# Sequence changes in a minibinder against a Pontibacter DUF2019 protein

The target was a DUF2019 domain-containing protein from an unclassified Pontibacter.

Target sequence: MEKDLIEEYKSLAATCARTDYSDKASVKNHNKAVGRMSKIVEKIATGQTPEKTAQFIDLLNIPEHKTSLWAAIHILEKLSVNKENEQKALSVINLAAQGDSADALGYQYWLKNWKQNQK

Starting binder: SKLSKKEILDKLEKIMDKFAKENEKIFKKFEPLKKKFEKLKKKIKELKKSDADPSEIKKLLILFIKFVYFFFGGKIFDDDEFFDLLKELN

The predicted pose of the binder on its target:
């Protein structure tokens, strides 16, 4: 409880942004960071304070290191949020899904899968 | 050990073919992803026919990693054989 989960999440997103895809140790560190980010979101989802959830949702406003994109996906996959915040998260992903780059196609696939599995 | 350019591209093509077979249902559901994957395979075949610079091969391997990124929930493809191929290009 001493460490701020939101600041840790932001730091982990920065770690992922520094990945050297040709370096096995860097890739393993990236994958460890992704795992920890997921655990942080699970802790927030089962936590008792709406304030921490609101702080996490505010990450949608931070484009640096793809933090807003990481947060948008985690909000939609792991958190229960109102319709307004659901739409905010979707808008972040929809913007990144524009075009035909590898990243854009990945977000397009994620959106398609999300819509099909929504209930 | 040192692999020839052709051997590296053959092994990459096998890794990509295995990936495609394991994820066939996703490719059927999302045609733009299938098209991008097939373009990448076509480039590998072109490089096998040419005297391609190792940096071009490395770029294709990095593009493959980025392409498969979303199938692993934001984790990077962590396959020992794949990284052995990257090491051979340096």
């Amino acid at each position: 409880m001493e460490k701020d989960l939101i600041e840790e999440y932001k730091s982990l997103a920065a770690t992922c942004a520094r990945t050297d895809y040709s370096d096995k140790a860097s890739v393993k560190n990236h994958n460890k960071a992704v795992g920890r980010m997921s655990k942080i979101v699970e802790k927030i989802a089962t936590g008792q304070t709406p304030e921490k959830t609101a702080q996490f949702i505010d990450l949608l406003n931070i484009p640096e290191h793809k933090t807003s994109l990481w947060a948008a996906i985690h909000i939609l996959e792991k958190l229960s949020v109102n319709k307004e915040n659901e739409q905010k998260a979707l808008s972040v992903i929809n913007l990144a899904a524009q075009g035909d780059s590898a990243d854009a196609l990945g977000y397009q696939y994620w959106l398609k899968n999300w819509k099909q599995n929504q209930k | 050990s040192k692999l020839s350019k052709k051997e590296i591209l053959d092994k990459l093509e096998k890794i990509m073919d295995k990936f495609a077979k394991e994820n066939e249902k996703i490719f059927k559901k999302f045609e733009p992803l299938k098209k991008k994957f097939e373009k990448l395979k076509k480039k590998i075949k072109e490089l096998k026919k040419s005297d391609a610079d190792p940096s071009e091969i490395k770029k294709l391997l990095i593009l493959f990693i980025k392409f498969v990124y979303f199938f692993f929930g934001g984790k990077i493809f962590d396959d020992d054989e794949f990284f052995d191929l990257l090491k051979e290009l340096n």

Every structure and outcome here was computed, and none rests on a binding measurement.

## 1. Binder position 26

The first mutant had arginine in place of Ile26, a helix 1 residue that rested against target Tyr109. The change was predicted to be harmless, and the starting design remained the current lead. Arginine also lay against Tyr109, so its long hydrocarbon stem probably stood in for isoleucine.

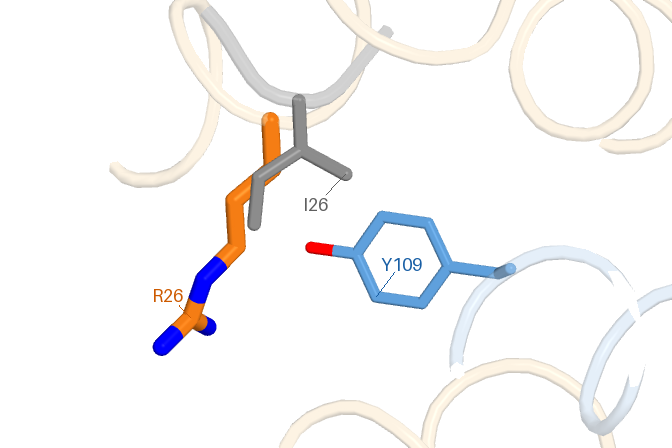
Arginine (orange) in place of Ile26 (gray), with target Tyr109 (blue). Here and below, any dashes link polar atoms that lie close in one sampled model; the text follows the consensus of the predictions, so the two can differ.

## 2. Binder position 71

Tryptophan was tried in place of Phe71, which touched target Tyr109 from helix 3. The modelled interface held level, and the change was not kept. Tryptophan found no lasting target contact, while binder Lys29 shifted its hydrogen bonding from target Lys112 to Asn113. The phenylalanine contact therefore appeared dispensable.

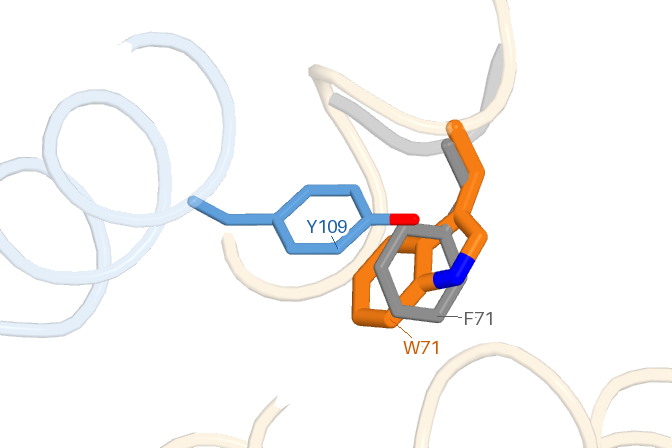
Tryptophan in place of Phe71, with target Tyr109.

## 3. Binder position 74

This mutant carried valine in place of Gly74, a loop residue whose backbone hydrogen-bonded to target His30. It was a poorer predicted binder. The bond disappeared, although binder Tyr69 now leaned on His30. Glycine allows backbone angles that branched valine resists, and the loop may have needed that freedom.

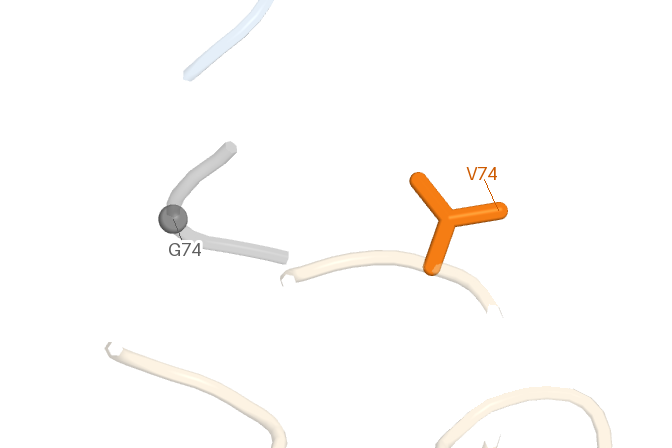
Valine in place of Gly74, with the old binder overlaid on the new pose and no target residue near enough to draw.

## 4. Binder position 73

Next door, phenylalanine went in place of Gly73, which only grazed target Val34 and Trp70. The modelled interface deteriorated. The new ring reached target Trp110 and binder Tyr69 met target His30, but binder Ile62 lost target Tyr21. Accommodating the ring may have shifted how the binder sat.

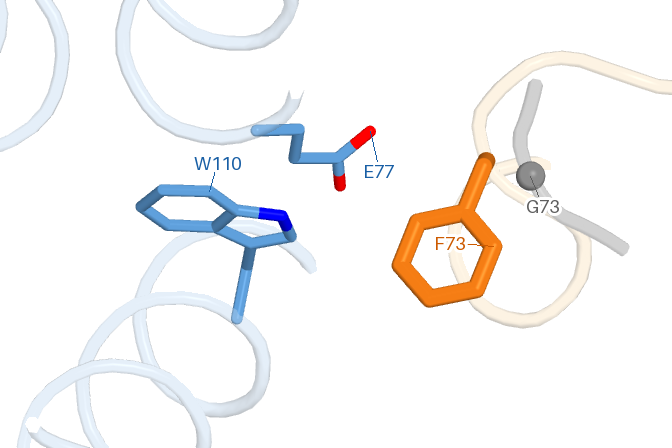
Phenylalanine in place of Gly73, with target Glu77 and Trp110.

## 5. Binder position 26

Asparagine was put in place of Ile26, the helix 1 neighbour of target Tyr109. Predicted binding was about the same, so isoleucine stayed. Asparagine kept the contact and added a hydrogen bond to the tyrosine, perhaps only repaying the cost of taking its amide out of water.

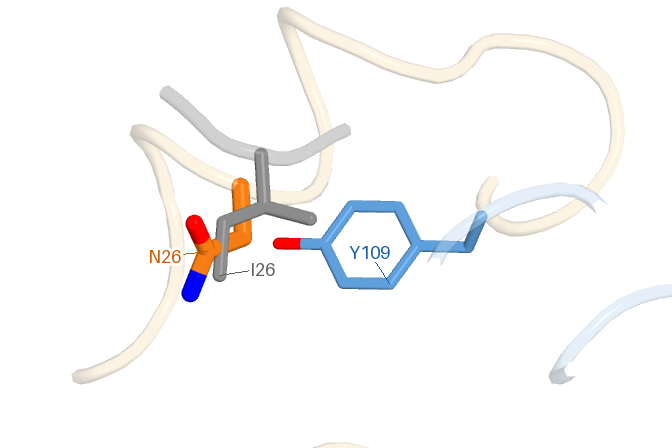
Asparagine in place of Ile26, with target Tyr109.

## 6. Binder position 29

This mutant had glutamate in place of Lys29 in helix 1, whose backbone hydrogen-bonded to target Lys112. The change was predicted to be helpful and entered the current lead. Glutamate merely brushed target Tyr109, Lys112 and Asn113. Elsewhere, binder Lys36 gained a salt bridge to target Asp100, and binder Phe67 met target Leu105. Removing a positive charge near Lys112 may have eased repulsion and let the binder settle.

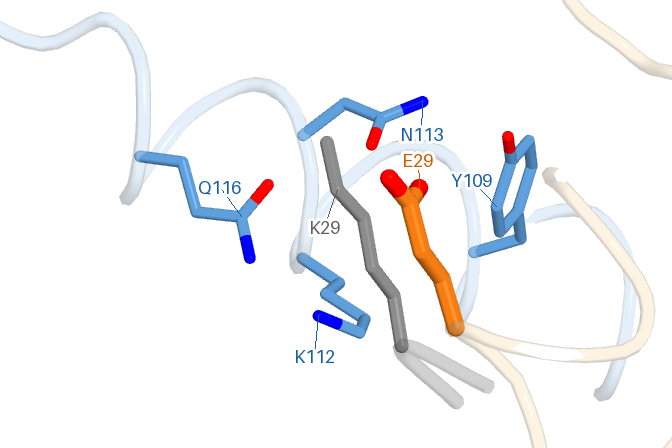
Glutamate in place of Lys29, with target Tyr109, Lys112, Asn113 and Gln116.

## 7. Binder position 78

Glutamate went in place of Asp78, a loop residue that lay against target Lys28 in the current lead. The modelled interface improved, and the change was carried forward. Glutamate formed a salt bridge with Lys28 and a hydrogen bond to target Asn31. Binder Tyr69 also reached target His30, while binder Phe67 left target Leu105. In this setting, the extra methylene plausibly helped the carboxylate reach its partners.

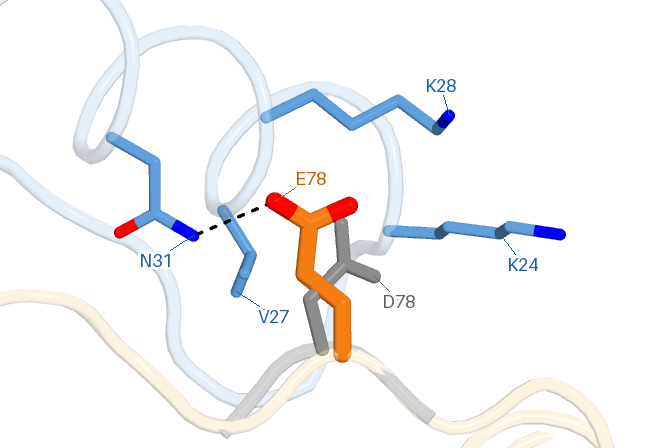
Glutamate in place of Asp78, with target Lys24, Val27, Lys28 and Asn31.

## 8. Binder position 86

Arginine was tried in place of Leu86, which touched target Ser22 from helix 4. The result was a far poorer predicted binder. Arginine lay on target Tyr21 and hydrogen-bonded to its backbone, but binder Lys66 lost Tyr21 and binder Phe83 traded target Val27 for Asp23. The long, charged side chain probably disturbed the packing here, and a new bond from binder Asn90 to Ser22 did not compensate.

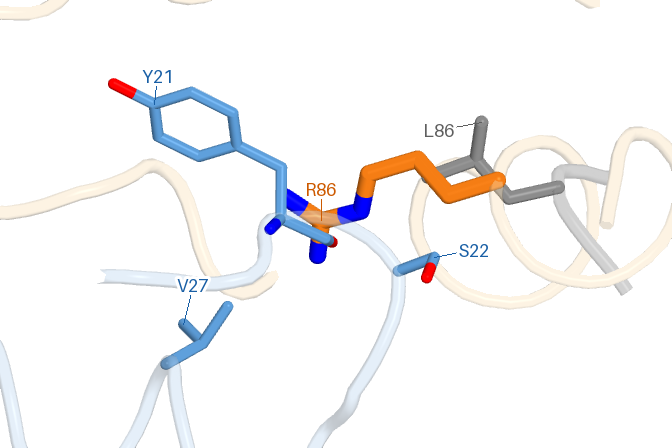
Arginine in place of Leu86, with target Tyr21, Ser22 and Val27.

## 9. Binder position 44

This mutant carried leucine in place of Ile44, a helix 2 residue with no consistent target contact. The change was predicted to be harmful. Leucine also stayed off the target, yet binder Phe67 and Phe71 lost target Ala102 and Tyr109, respectively, as binder Leu33 met target Leu105 and Tyr109. Repacking within the binder may have spread to the interface.

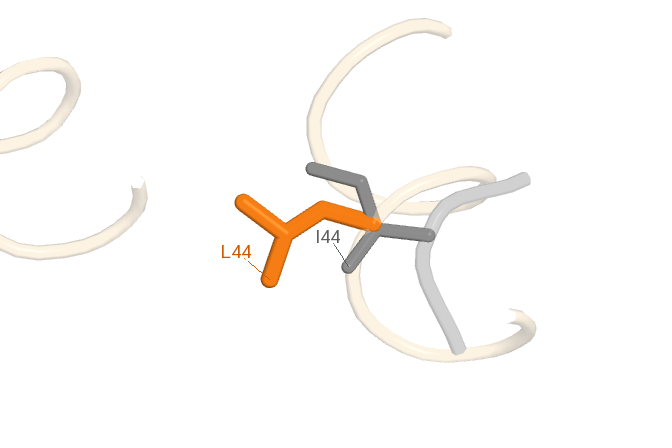
Leucine in place of Ile44, with no target residue close enough to show.

## 10. Binder position 83

Glutamate was put in place of Phe83, whose ring lay against target Lys24 and Val27 from helix 4. The modelled interface deteriorated. Glutamate made a salt bridge with Lys24 but no longer touched Val27. The charge pair was apparently a poor trade for nonpolar cover over the valine.

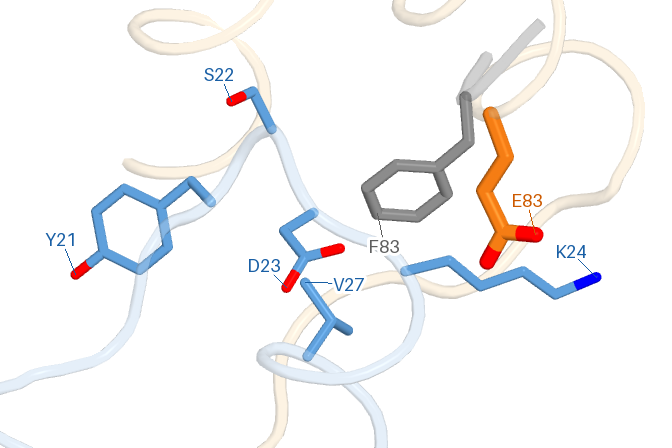
Glutamate in place of Phe83, with target Tyr21, Ser22, Asp23, Lys24 and Val27.

## 11. Binder positions 20, 70, 71 and 76

This mutant combined glycine in place of Ala20, serine in place of Phe70, isoleucine in place of Phe71 and leucine in place of Ile76. Ala20, in helix 1, had no lasting target contact. In helix 3, Phe70 touched target Asp103, Gly106 and Tyr107, and Phe71 touched target Tyr109. Loop residue Ile76 sat among target Tyr21, Val27 and His30, with its backbone hydrogen-bonded to target Asn31.

The mutant was a better predicted binder and became the current lead. Ser70 hydrogen-bonded to the backbones of target Ala102 and Asp103 and to the Asp103 side chain, and Leu76 kept the contacts of isoleucine. Neither Gly20 nor Ile71 held the target, but binder Leu33 came against target Leu105 and Tyr109. A small hydroxyl may have suited the polar groups around Asp103, though no single change could be credited.

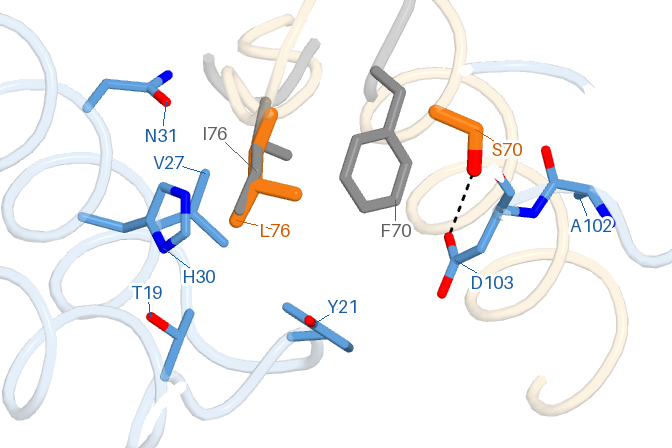
Leucine in place of Ile76 and serine in place of Phe70, with target residues including Tyr21, Val27, His30, Asn31, Ala102 and Asp103.

## 12. Binder position 69

Glutamate went in place of Tyr69, which leaned on target His30 from helix 3. The modelled interface improved, making this the current lead. Glutamate lay against target Tyr21 and hydrogen-bonded to it, while binder Ser70 lost its bonds to target Asp103. A carboxylate is a good acceptor for a tyrosine hydroxyl, and securing Tyr21 probably outweighed that loss.

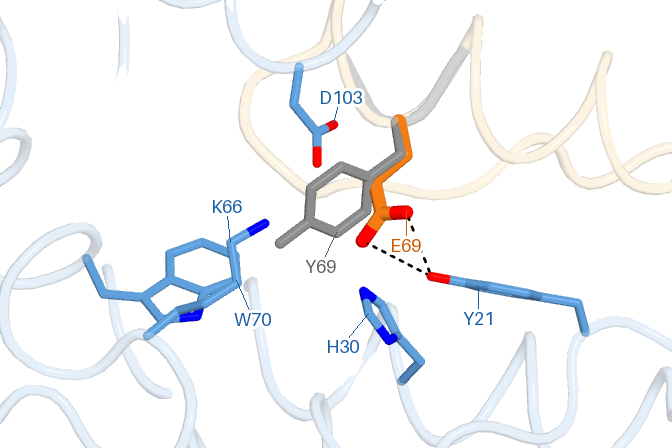
Glutamate in place of Tyr69, with target residues Tyr21, His30, Lys66, Trp70 and Asp103.

## 13. Binder position 86

Isoleucine was tried in place of Leu86, the helix 4 contact with target Ser22. The change was predicted to be harmless but was not adopted. Isoleucine touched the same serine, suggesting that a nonpolar side chain of similar size could serve where arginine had not.

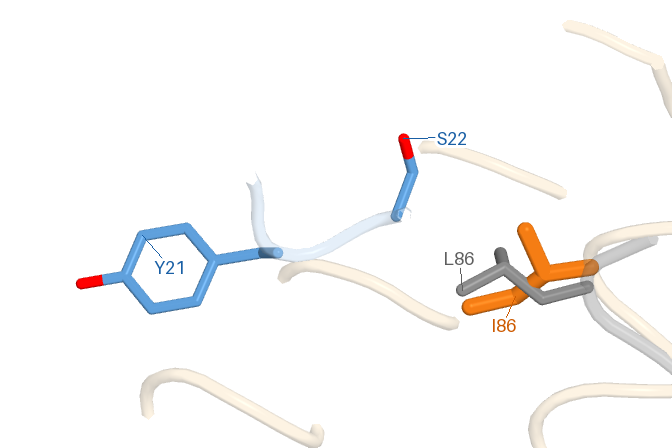
Isoleucine in place of Leu86, with target Tyr21 and Ser22.

## 14. Binder position 18

This mutant had aspartate in place of Lys18, a helix 1 residue without a regular target partner. It was a poorer predicted binder. Aspartate had no partner either, while binder Glu29 gained a backbone hydrogen bond to target Lys112 and binder Phe83 reached target Ser22 and Asp23. These contacts did not explain the decline; aspartate's low helix propensity may have contributed.

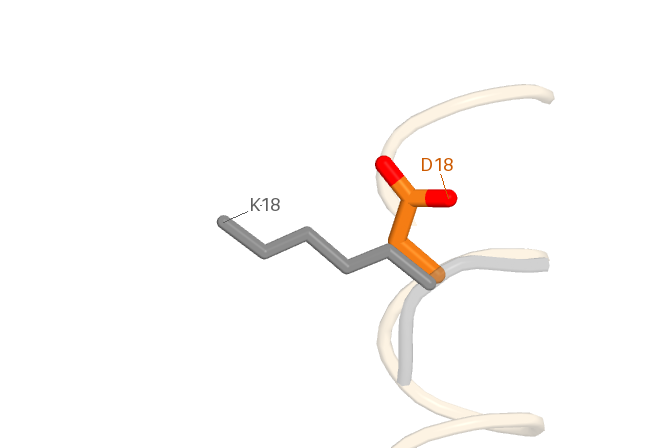
Aspartate in place of Lys18, with no target residue near enough to draw.

## 15. Binder positions 69, 75, 76 and 80

The changes were glutamine in place of Glu69, histidine in place of Lys75, phenylalanine in place of Leu76 and tyrosine in place of Asp80. Glu69 had hydrogen-bonded to target Tyr21. In the loop, Lys75 had touched target Val34, and Leu76 had nestled among target Tyr21, Val27 and His30. Asp80, in helix 4, had formed a salt bridge with target Lys24.

The modelled interface deteriorated sharply. Gln69 bonded to Tyr21 and His30, and His75 kept Val34. Phe76 rested on target Asn31 instead of His30, and Tyr80 gave up the salt bridge without finding another partner. Crowding in the loop and the lost charge pair were both plausible causes, which this mutant could not separate.

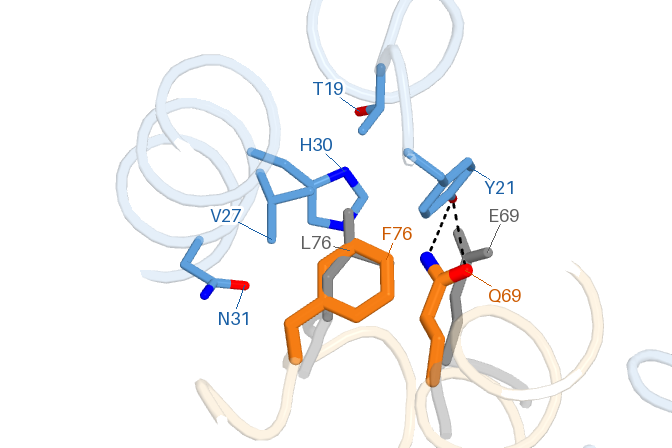
Phenylalanine in place of Leu76 and glutamine in place of Glu69, with target Thr19, Tyr21, Val27, His30 and Asn31.

## 16. Binder position 43

Glutamate was put in place of Lys43, a helix 2 residue with no lasting target contact. The change was predicted to be harmful. Glutamate stayed off the target too, and the only new contact was a salt bridge from binder Asp84 to target Lys24, which left the result unexplained.

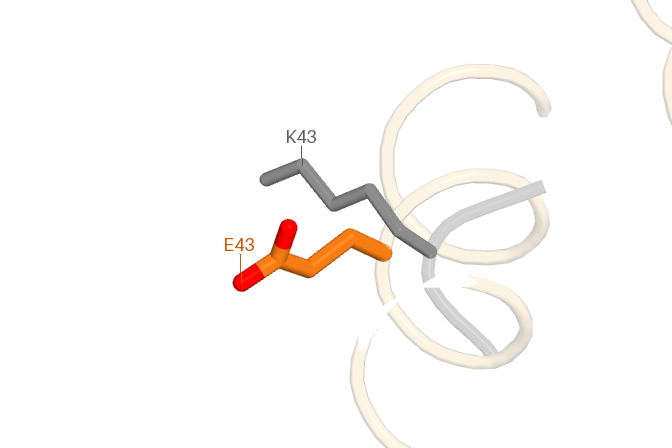
Glutamate in place of Lys43, with no target residue close enough to show.

## 17. Binder position 78

Aspartate returned in place of Glu78, which touched target Lys28 and hydrogen-bonded to target Asn31. Predicted binding was essentially unchanged, and the current lead kept glutamate. Aspartate lost Asn31 but made a salt bridge with Lys28. The earlier advantage of the longer side chain apparently depended on the surrounding sequence, which had since changed.

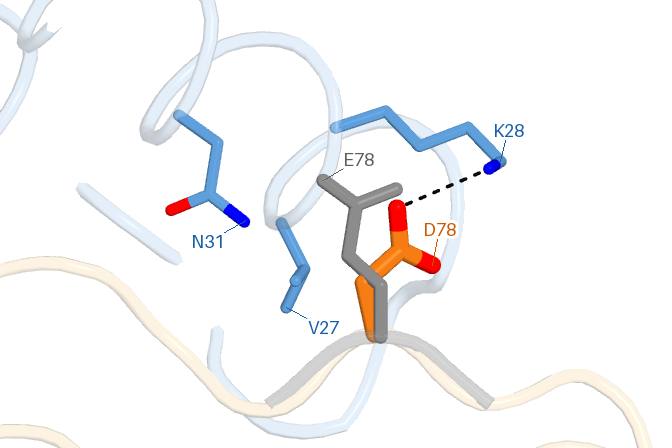
Aspartate in place of Glu78, with target Val27, Lys28 and Asn31.

## 18. Binder position 76

This mutant carried only phenylalanine in place of Leu76, the loop residue among target Tyr21, Val27 and His30. It was a much poorer predicted binder. The ring kept those contacts and added target Thr19, but binder Ile65 lost Tyr21 and binder Glu69 came close to the like-charged target Asp103. The ring was probably too bulky to fit without displacing its neighbours, which could also account for much of the decline in mutant 15.

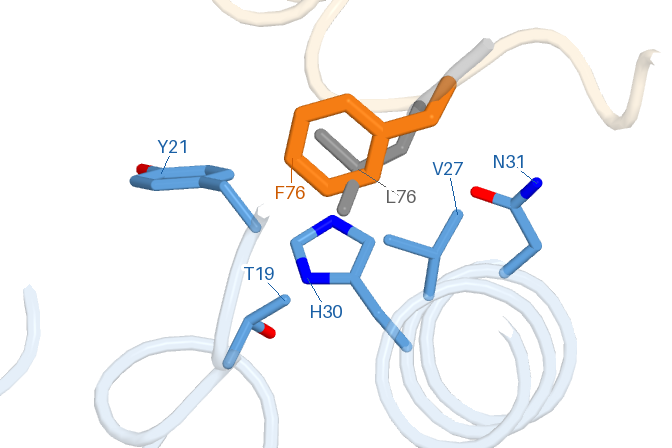
Phenylalanine in place of Leu76, with target Thr19, Tyr21, Val27, His30 and Asn31.

## 19. Binder position 66

Tryptophan went in place of binder Lys66, which lay along target Tyr21 from helix 3. The change was predicted to be very harmful. Tryptophan still touched Tyr21, and the only loss was the packing of binder Glu78 against target Asn31. The contacts hardly explained so large a drop, though a rigid indole may have fitted less well than flexible lysine.

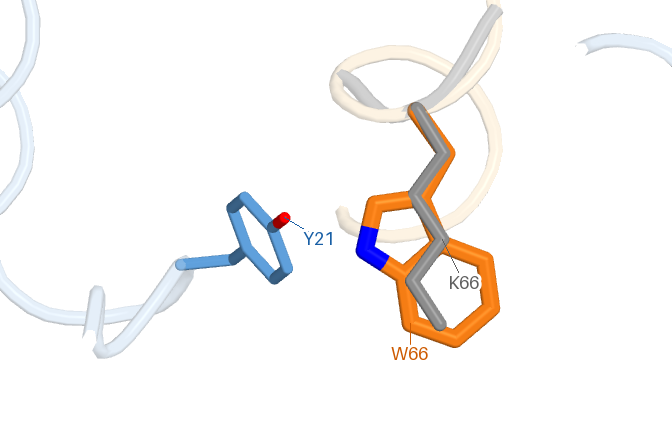
Tryptophan in place of binder Lys66, with target Tyr21.

## The final design and what the target wants

The best design was mutant 12, a far better predicted binder than the start. It carried glycine in place of Ala20, serine in place of Phe70, isoleucine in place of Phe71, leucine in place of Ile76, and glutamate in place of each of Lys29, Tyr69 and Asp78.

Final binder: SKLSKKEILDKLEKIMDKFGKENEKIFKEFEPLKKKFEKLKKKIKELKKSDADPSEIKKLLILFIKFVESIFGGKLFEDDEFFDLLKELN

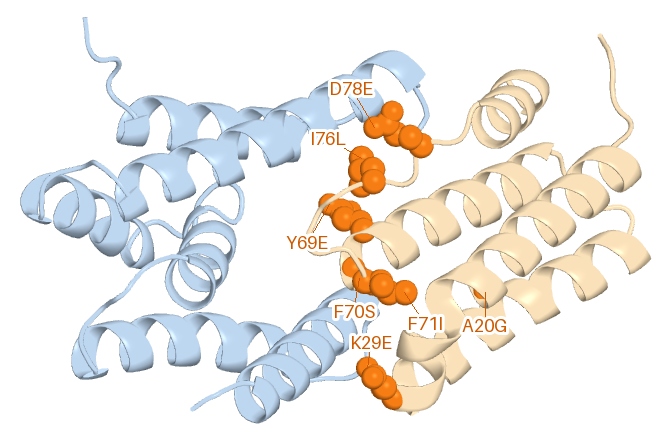
The final complex, with the target pale blue, the binder pale orange and the side chains that differ from the start as orange spheres.

The predictions favored surrounding target Tyr21 with the hydrocarbon of binder Ile62, Ile65 and Lys66, plus a hydrogen bond from Glu69. In the binder loop, they favored glycine at 73 and 74, and an aliphatic residue at 76 fitting among target Tyr21, Val27 and His30. Acidic side chains at binder 78 and 80 faced target Lys28 and Lys24, though 80 was never changed alone. Nonpolar residues were preferred at binder 83, over target Val27, and at 86, beside target Ser22.

Across the site, binder Phe30 and Leu33 covered target Leu105 and Tyr109, and binder Lys36 bonded to the backbone of target Asp100. Glutamate was favored over lysine at binder 29, and serine at 70 was part of a helpful combination. Positions 26 and 71 tolerated the alternatives tried.

The predictions argued most strongly against aromatic bulk at binder 66 or 76 and arginine at 86. They also disfavored enlarging the loop glycines or putting an acid at 83. Changes away from the interface, at 18, 43 and 44, carried a predicted cost too, and a new hydrogen bond or salt bridge was no assurance of a gain when nonpolar packing was lost.